# Mutational analysis of a nanobody designed against a HicA-family toxin

The target was an addiction module toxin of the HicA family.

Target sequence: MTKLPVVSGKDVIKALNRAGFYIHHQKGSHVTLRKKEDVKVRVVVPLHRVIKRGTLRSIIKDAGLSVEEFIELLRG

Starting nanobody, numbered sequentially along the chain: EVQLVESGGGVVQPGGSLRLSCAASGFTVSPALMYWYRQAAGIERELIASIASDGRLMYVDSVKGRFTISRDNSENTMYLQMNSLRAEDTGLYYCTALVDVADPSSPLGGQLYWGQGTLVTVSS

The two are predicted to dock like this:
Amino acid sequence: MTKLPVVSGKDVIKALNRAGFYIHHQKGSHVTLRKKEDVKVRVVVPLHRVIKRGTLRSIIKDAGLSVEEFIELLRG
Amino acid sequence: EVQLVESGGGVVQPGGSLRLSCAASGFTVSPALMYWYRQAAGIERELIASIASDGRLMYVDSVKGRFTISRDNSENTMYLQMNSLRAEDTGLYYCTALVDVADPSSPLGGQLYWGQGTLVTVSS
Repeated sequence: MTKLPVVSGKDVIKALNRAGFYIHHQKGSHVTLRKKEDVKVRVVVPLHRVIKRGTLRSIIKDAGLSVEEFIELLRG
Repeated sequence: EVQLVESGGGVVQPGGSLRLSCAASGFTVSPALMYWYRQAAGIERELIASIASDGRLMYVDSVKGRFTISRDNSENTMYLQMNSLRAEDTGLYYCTALVDVADPSSPLGGQLYWGQGTLVTVSS
């Protein structure tokens, strides 16, 4: 079982950028990302210093990634 | 205070070139994740290119081979070199940066800033 990392919203956005996501718009502290290859894919990331575990799990799933893939994207 | 100021837009003929600048103040451009977007009238804002904190570049297919994104740390400025311009490149070009929040007491780990945009018109 791969542990979810402790990350900020900024870290998540940087990782997703490497997976082909880009910032589409911002509303308050939440940023909506779309996937360049498939703009119907939509992920919302709060810009919090620490992302709650359940929220991070949902973001990874919505991005179509495994936890392992997400961790590799954090490393760059 | 964090600011992003775009410049370099103008009127140019098809096939021409322009160099856009995104001058930053209040943070250092080198480690920031930064983007260029454009918005044509009546259309949703679209991604053009990005430069990651580690220098990795990404371009959308419609501009690959024609546009080049770069940063100059000595001028604290990001650039977009646009070559072989086409009429469909007409629009308002914005830069954006995702910047660290320095205050450790803040609940936010980052903040997104947008410039006002610079207009590019490609017409004969």

All structures and effects on binding were computed, not measured, and reflect how a structure prediction model judged each interface.

## 1. L108N

Leu108, in the binder's CDR3, hydrogen-bonded through its backbone to target Arg49. After L108N, the binder was predicted to bind as before, and the mutation was not kept. Asn108 retained that bond and lay against target Leu47. A main-chain bond probably depended little on the side chain.

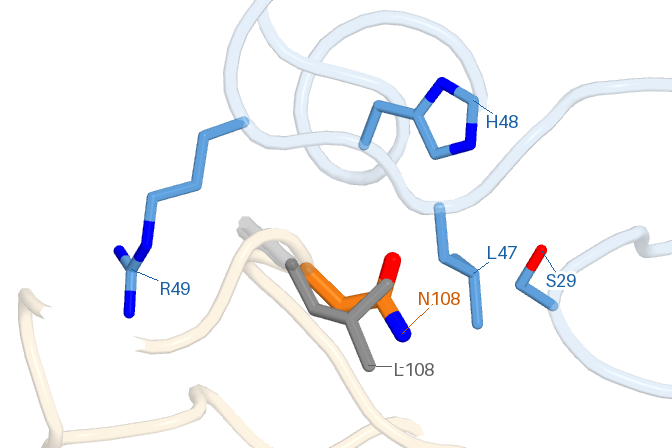
L108N beside target Ser29, Leu47, His48 and Arg49, with the old side chain gray, the new one orange and target residues blue. Dashes in these pictures mark polar contacts in a single prediction; the text counts only contacts that most of the models share.

## 2. Y59T/S106Q/G109E

Binder Tyr59 (CDR2), Ser106 and Gly109 (both CDR3) made backbone hydrogen bonds to target Lys36, Arg49 and Leu47, respectively. The mutant was a probable wash in predicted binding, so the starting design stood. Thr59 only grazed Lys36, while Gln106 and Glu109 kept their bonds. Glu109 also engaged target Gly9, Lys10 and Arg49, but binder Leu33 and Leu98 lost packing, so gains and losses may have cancelled.

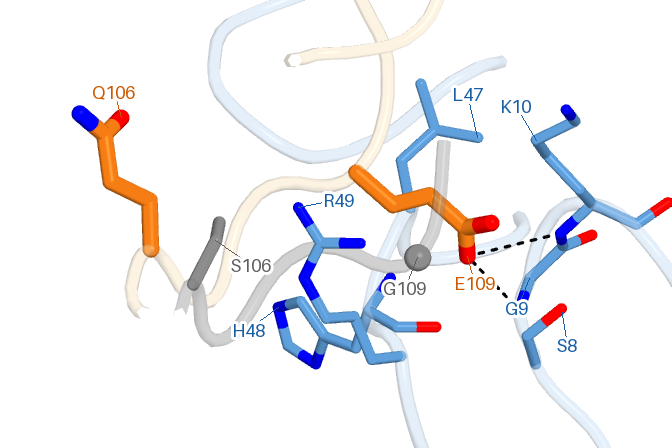
G109E and S106Q with target Ser8, Gly9, Lys10, Leu47, His48 and Arg49.

## 3. S53D

Ser53, in CDR2, only brushed target Lys14. Per the model, binding after S53D moved upward, and this mutant became the best design so far. Asp53 formed salt bridges with Lys14 and Arg18, which lie a turn apart on a target helix. Placing a carboxylate against this positive patch probably explained the gain.

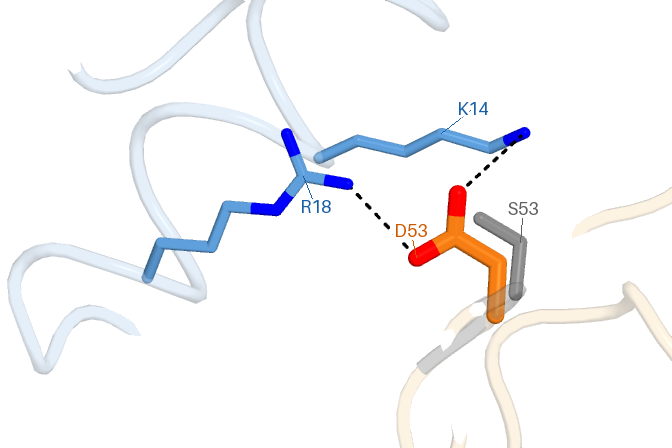
S53D with target Lys14 and Arg18.

## 4. P31D

Pro31, in CDR1, made marginal contact with target Lys14. The P31D mutant was expected to bind more strongly than the best design so far, and the mutation was carried forward with S53D. The Asp31 backbone hydrogen-bonded to target Lys10, and binder Leu33 shifted from target Asn17 onto Lys10 and Lys14. Removing proline's constraint on the backbone may have mattered more than adding a charge.

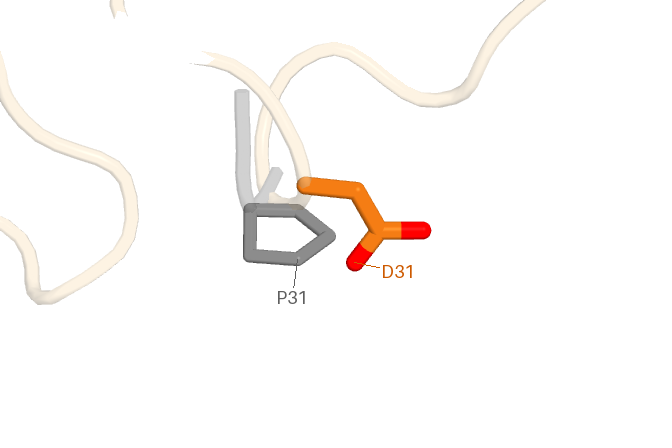
P31D, with the old binder superposed on the new pose and no target residue near enough to draw.

## 5. L33I/L108S/G110K

Leu33, in CDR1, rested on target Lys10 and Lys14. In CDR3, the Leu108 backbone bonded to target Arg49, and Gly110 grazed target Leu47. The predicted effect of L33I/L108S/G110K was to weaken binding greatly, and the mutant was dropped. Ile33 still met both lysines, but Ser108 had no stable contact, and binder residues 103, 106 and 107 lost their backbone bonds to Arg49. Lys110 may have disturbed the loop by bringing positive charge to a basic surface, although its effect was not isolated.

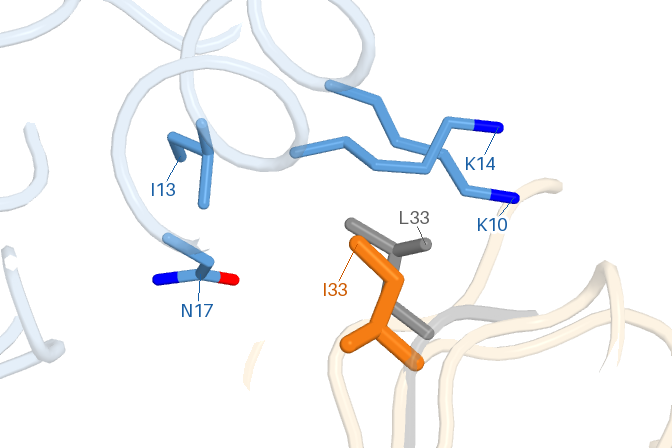
L33I with target Lys10, Ile13, Lys14 and Asn17.

## 6. G109R

Binder Gly109 shared a main-chain hydrogen bond with target Leu47. The G109R mutant was predicted to bind the target worse and was set aside. Arg109 lost that bond and scarcely reached Leu47. Because glutamate had preserved the bond in mutant 2, repulsion from target Lys10 and Arg49 seemed a likelier cause than a strict need for glycine.

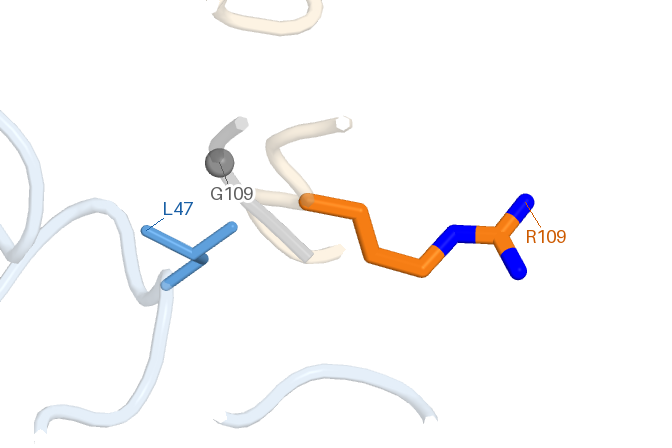
G109R with target Leu47, the old binder superposed on the new pose.

## 7. L33I/A52S/G110A

Binder Leu33 packed against target Lys10 and Lys14, while Ala52 (CDR2) and Gly110 lightly touched target Lys14 and Leu47, respectively. After these mutations, modelled binding was much as before, and none was kept. Ile33 preserved the packing, and Ser52 and Ala110 made only glancing contacts. This tolerance of L33I suggested that the loss in mutant 5 arose from its CDR3 changes.

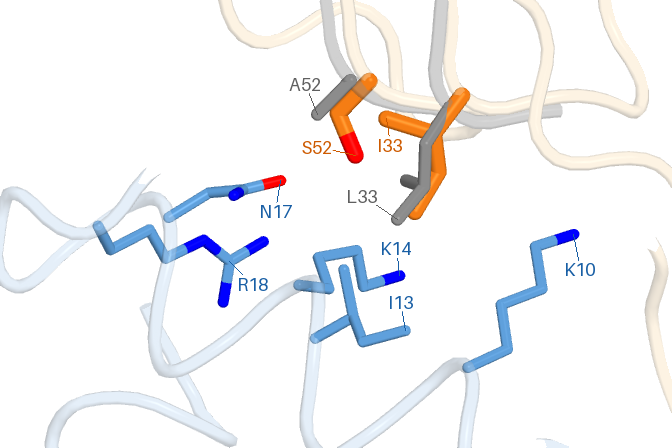
L33I and A52S with target Lys10, Ile13, Lys14, Asn17 and Arg18.

## 8. D100G/G110R/L112E

In CDR3, Asp100 formed a salt bridge with target Lys10, Gly110 brushed target Leu47, and Leu112 lay on target Ile23 and Gln26. The prediction for this mutant was a severe impairment, and it was discarded. The model could not place the binder reliably, so new contacts could not be assigned. Removing the salt bridge, adding a positive charge and replacing a hydrophobic contact with an acid could each have contributed.

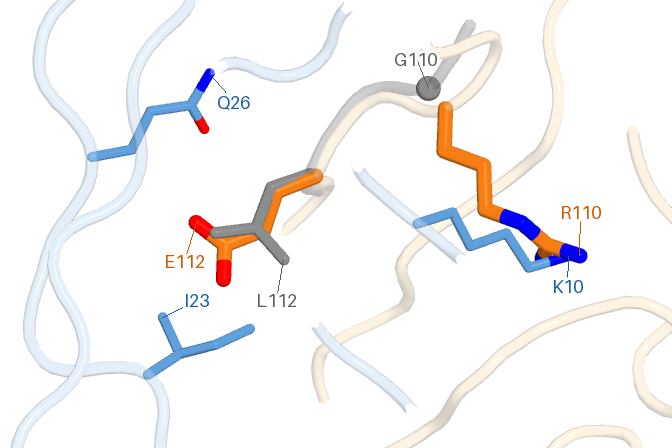
L112E and G110R, superposed on the earlier design's pose, with target Lys10, Ile23 and Gln26.

## 9. Y35W

Tyr35, in CDR1, hydrogen-bonded to target Asn17 and packed against both Asn17 and Ile23. Per the model, binding after Y35W moved downward, so tyrosine was retained. Trp35 still bonded to Asn17 and contacted target Ile13 and Ile23, but target Lys10 lost its packing with binder Leu33 and a salt bridge with binder Asp53. The larger ring may have displaced these neighbors from the helix.

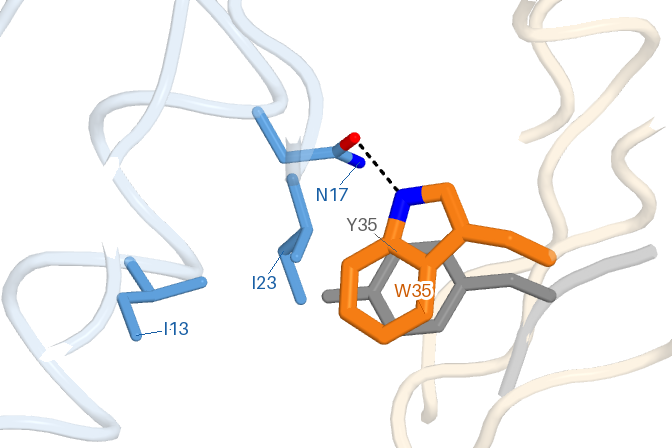
Y35W with target Ile13, Asn17 and Ile23.

## 10. L33V

Binder Leu33 spanned target Lys10 and Lys14. The L33V mutant was expected to bind more weakly than the best design so far and was not kept. Val33 reached only Lys14. Since leucine and isoleucine each contacted both lysines, valine was probably too short to cover their aliphatic stems.

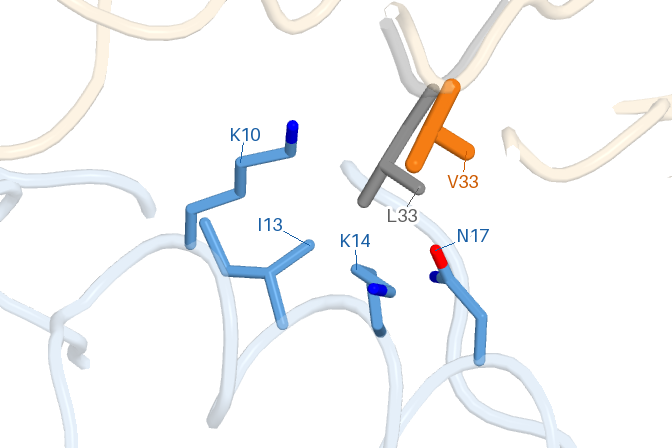
L33V with target Lys10, Ile13, Lys14 and Asn17.

## 11. L108D

Binder Leu108 held target Arg49 through a backbone hydrogen bond. The computed effect of L108D was to leave binding about as it was, and leucine stayed. Asp108 kept the bond but formed no salt bridge with Arg49, which may explain why the added charge brought no benefit.

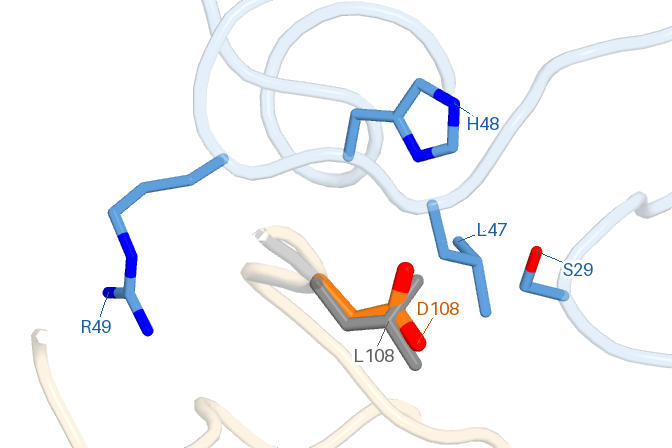
L108D with target Ser29, Leu47, His48 and Arg49.

## 12. D31W/D100E/P104E

Target Lys10 was engaged by the backbone of binder Asp31 and the carboxylate of Asp100, while Pro104 (CDR3) grazed target Arg49. The mutant was predicted to bind about as well and was not adopted. Trp31 kept the backbone bond, Glu100 kept the salt bridge, and Glu104 remained peripheral. This suggested that position 31 acted through its main chain and position 100 through its charge.

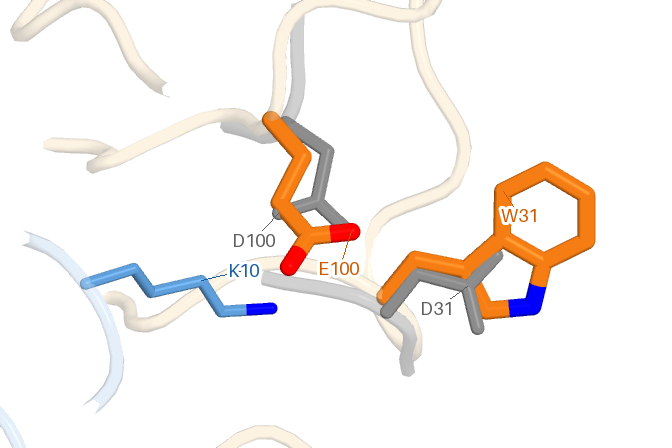
D100E and D31W with target Lys10.

## 13. L108M

The steady contact of binder Leu108 was its backbone bond to target Arg49. After L108M, predicted binding was essentially unchanged, and the best design so far stood. Met108 kept the bond and added packing against target Ser29 and Leu47, which apparently contributed little.

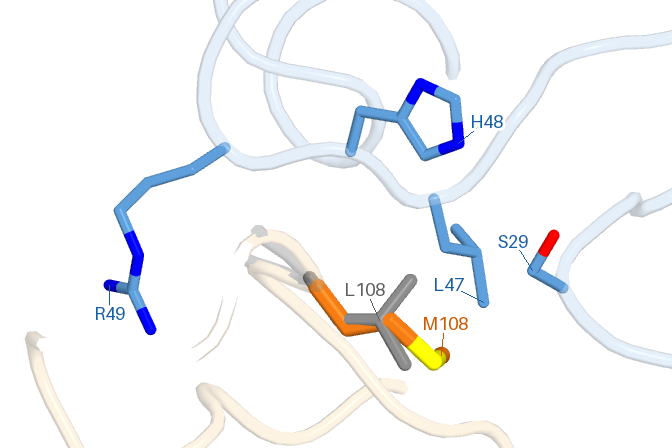
L108M with target Ser29, Leu47, His48 and Arg49.

## 14. Y35F/S106N/L108F

Binder Tyr35 bonded to target Asn17 and also lay on Ile23, while the backbones of binder Ser106 and Leu108 bonded to target Arg49. The model indicated a probable impairment, and the mutant was dropped. Both CDR3 bonds survived, and Phe108 touched target Ser29. Phe35 kept Ile23 but lost Asn17, which bonded to binder Ser50 instead. The missing tyrosine hydroxyl was a plausible cause, though Y35F was not tested alone.

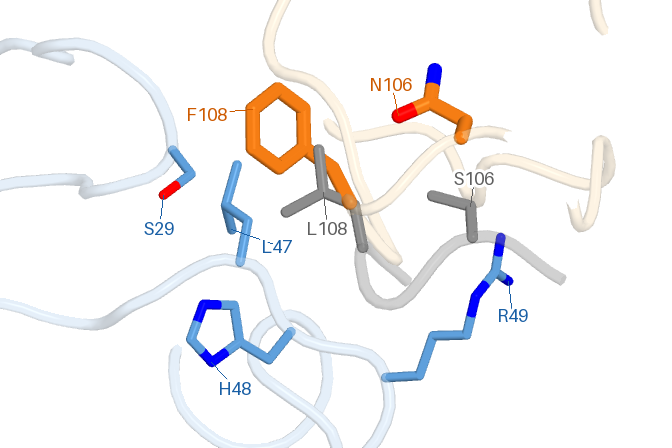
L108F and S106N with target Ser29, Leu47, His48 and Arg49.

## 15. L108V

Binder Leu108 again began with a main-chain bond to target Arg49. Per the model, L108V moved binding neither up nor down, and it was not carried forward. Val108 lost the bond but settled against target Ser29 and Leu47. Either the packing compensated or, perhaps, the bond was dispensable.

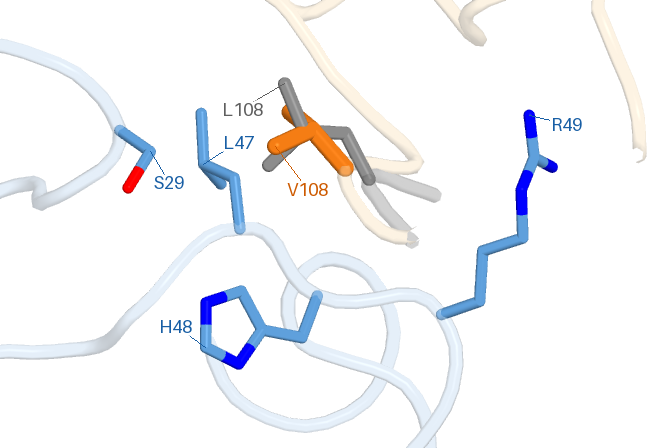
L108V with target Ser29, Leu47, His48 and Arg49.

## 16. L33F/D100S/V101T

Binder Leu33 covered target Lys10 and Lys14, binder Asp100 paired with Lys10, and the backbone of Val101 (CDR3) bonded to target Arg49. This mutant was expected to bind far more weakly than the best design so far and was discarded. Phe33 still met both lysines, but Ser100 offered Lys10 only a hydrogen bond, and Thr101 lost the bond to Arg49. As in mutant 8, removal of the acid at position 100 was a candidate cause that could not be separated from the other mutations.

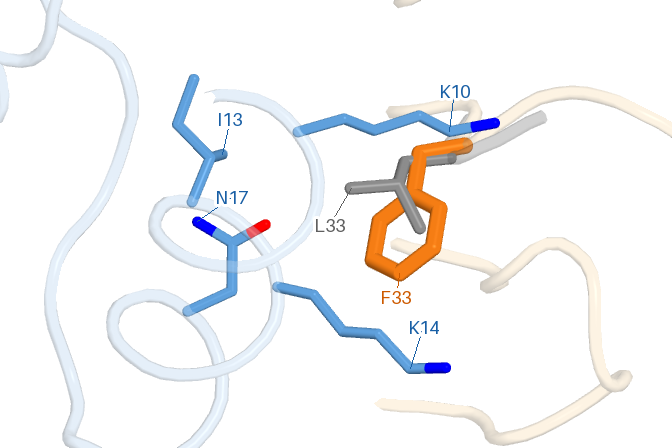
L33F with target Lys10, Ile13, Lys14 and Asn17.

## 17. D103Y/L108D/G110I

In CDR3, Asp103 and Leu108 made backbone bonds to target Arg49, and Gly110 hardly reached target Leu47. The predicted effect of these mutations was to strengthen binding, and all were carried forward. Tyr103 had no stable contact and Asp108 only faint ones, whereas Ile110 nestled against target Gly9, Lys10, Leu47 and Arg49. Binder Asp100 switched its salt bridge from Lys10 to Arg49, and binder Ser106 and Pro107 lost their bonds to that arginine. Packing by Ile110 may have outweighed the lost bonds, but only L108D had been tested alone, with a neutral result.

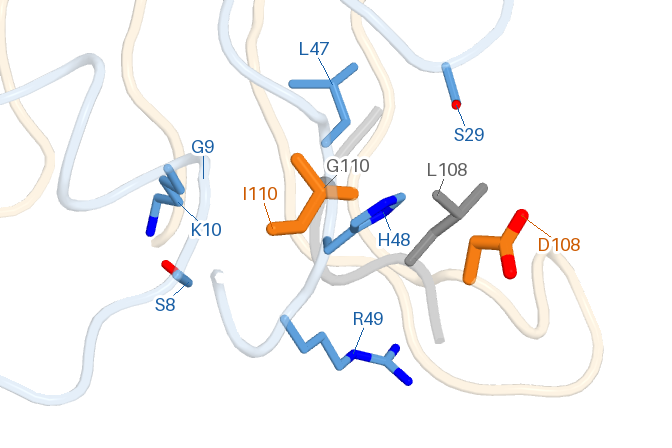
G110I and L108D with target Ser8, Gly9, Lys10, Ser29, Leu47, His48 and Arg49.

## 18. A102S

Ala102, in CDR3, lay just within reach of target Arg49. The A102S mutant was predicted to bind about as well, and alanine was retained. Ser102 was equally marginal, its hydroxyl apparently finding no partner on the target.

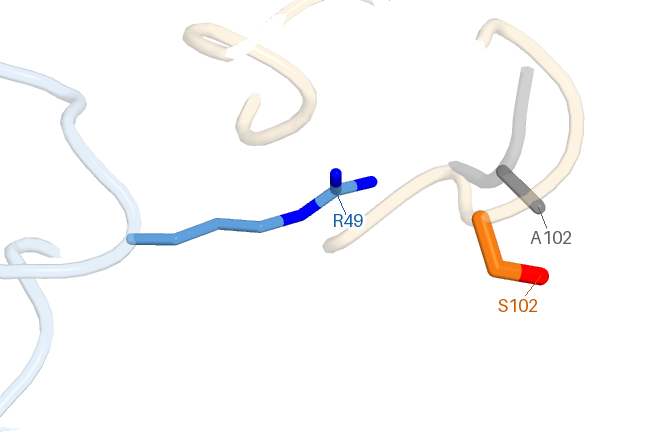
A102S with target Arg49.

## Final design and preferences of the target

The best design overall carried P31D/S53D/D103Y/L108D/G110I. It was predicted to bind far better than the starting nanobody, with a confidently modelled interface.

Final sequence: EVQLVESGGGVVQPGGSLRLSCAASGFTVSDALMYWYRQAAGIERELIASIADDGRLMYVDSVKGRFTISRDNSENTMYLQMNSLRAEDTGLYYCTALVDVAYPSSPDGIQLYWGQGTLVTVSS

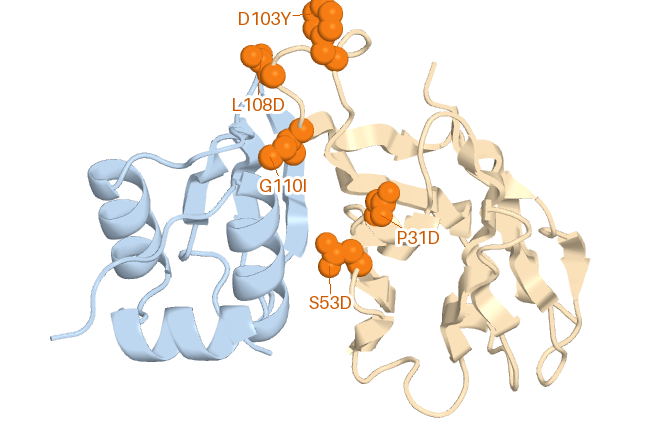
The final complex, with the target pale blue, the binder pale orange and side chains that differ from the start shown as orange spheres.

The predictions favored acidic binder residues facing the target's basic ones: Asp53 against Lys10 and Lys14, Asp54 against Arg18, and Asp100 against Arg49 or, earlier, Lys10. Along the target helix, they favored leucine or isoleucine at binder position 33, tyrosine at 35 to bond with target Asn17, and a non-proline residue at 31.

Hydrophobic contacts completed the modelled interface. Binder Leu98 and Ile110 both met target Lys10 and Leu47, and binder Leu112 covered target Ile23. Binder Val101 contributed a backbone bond, while position 108 accepted varied side chains.

The predictions argued against valine at binder position 33, tryptophan at 35 and arginine at 109. With less certainty, because the evidence came from combined mutations, they also disfavored a positive charge at 110, an acid at 112, and loss of either the acid at 100 or the hydroxyl at 35.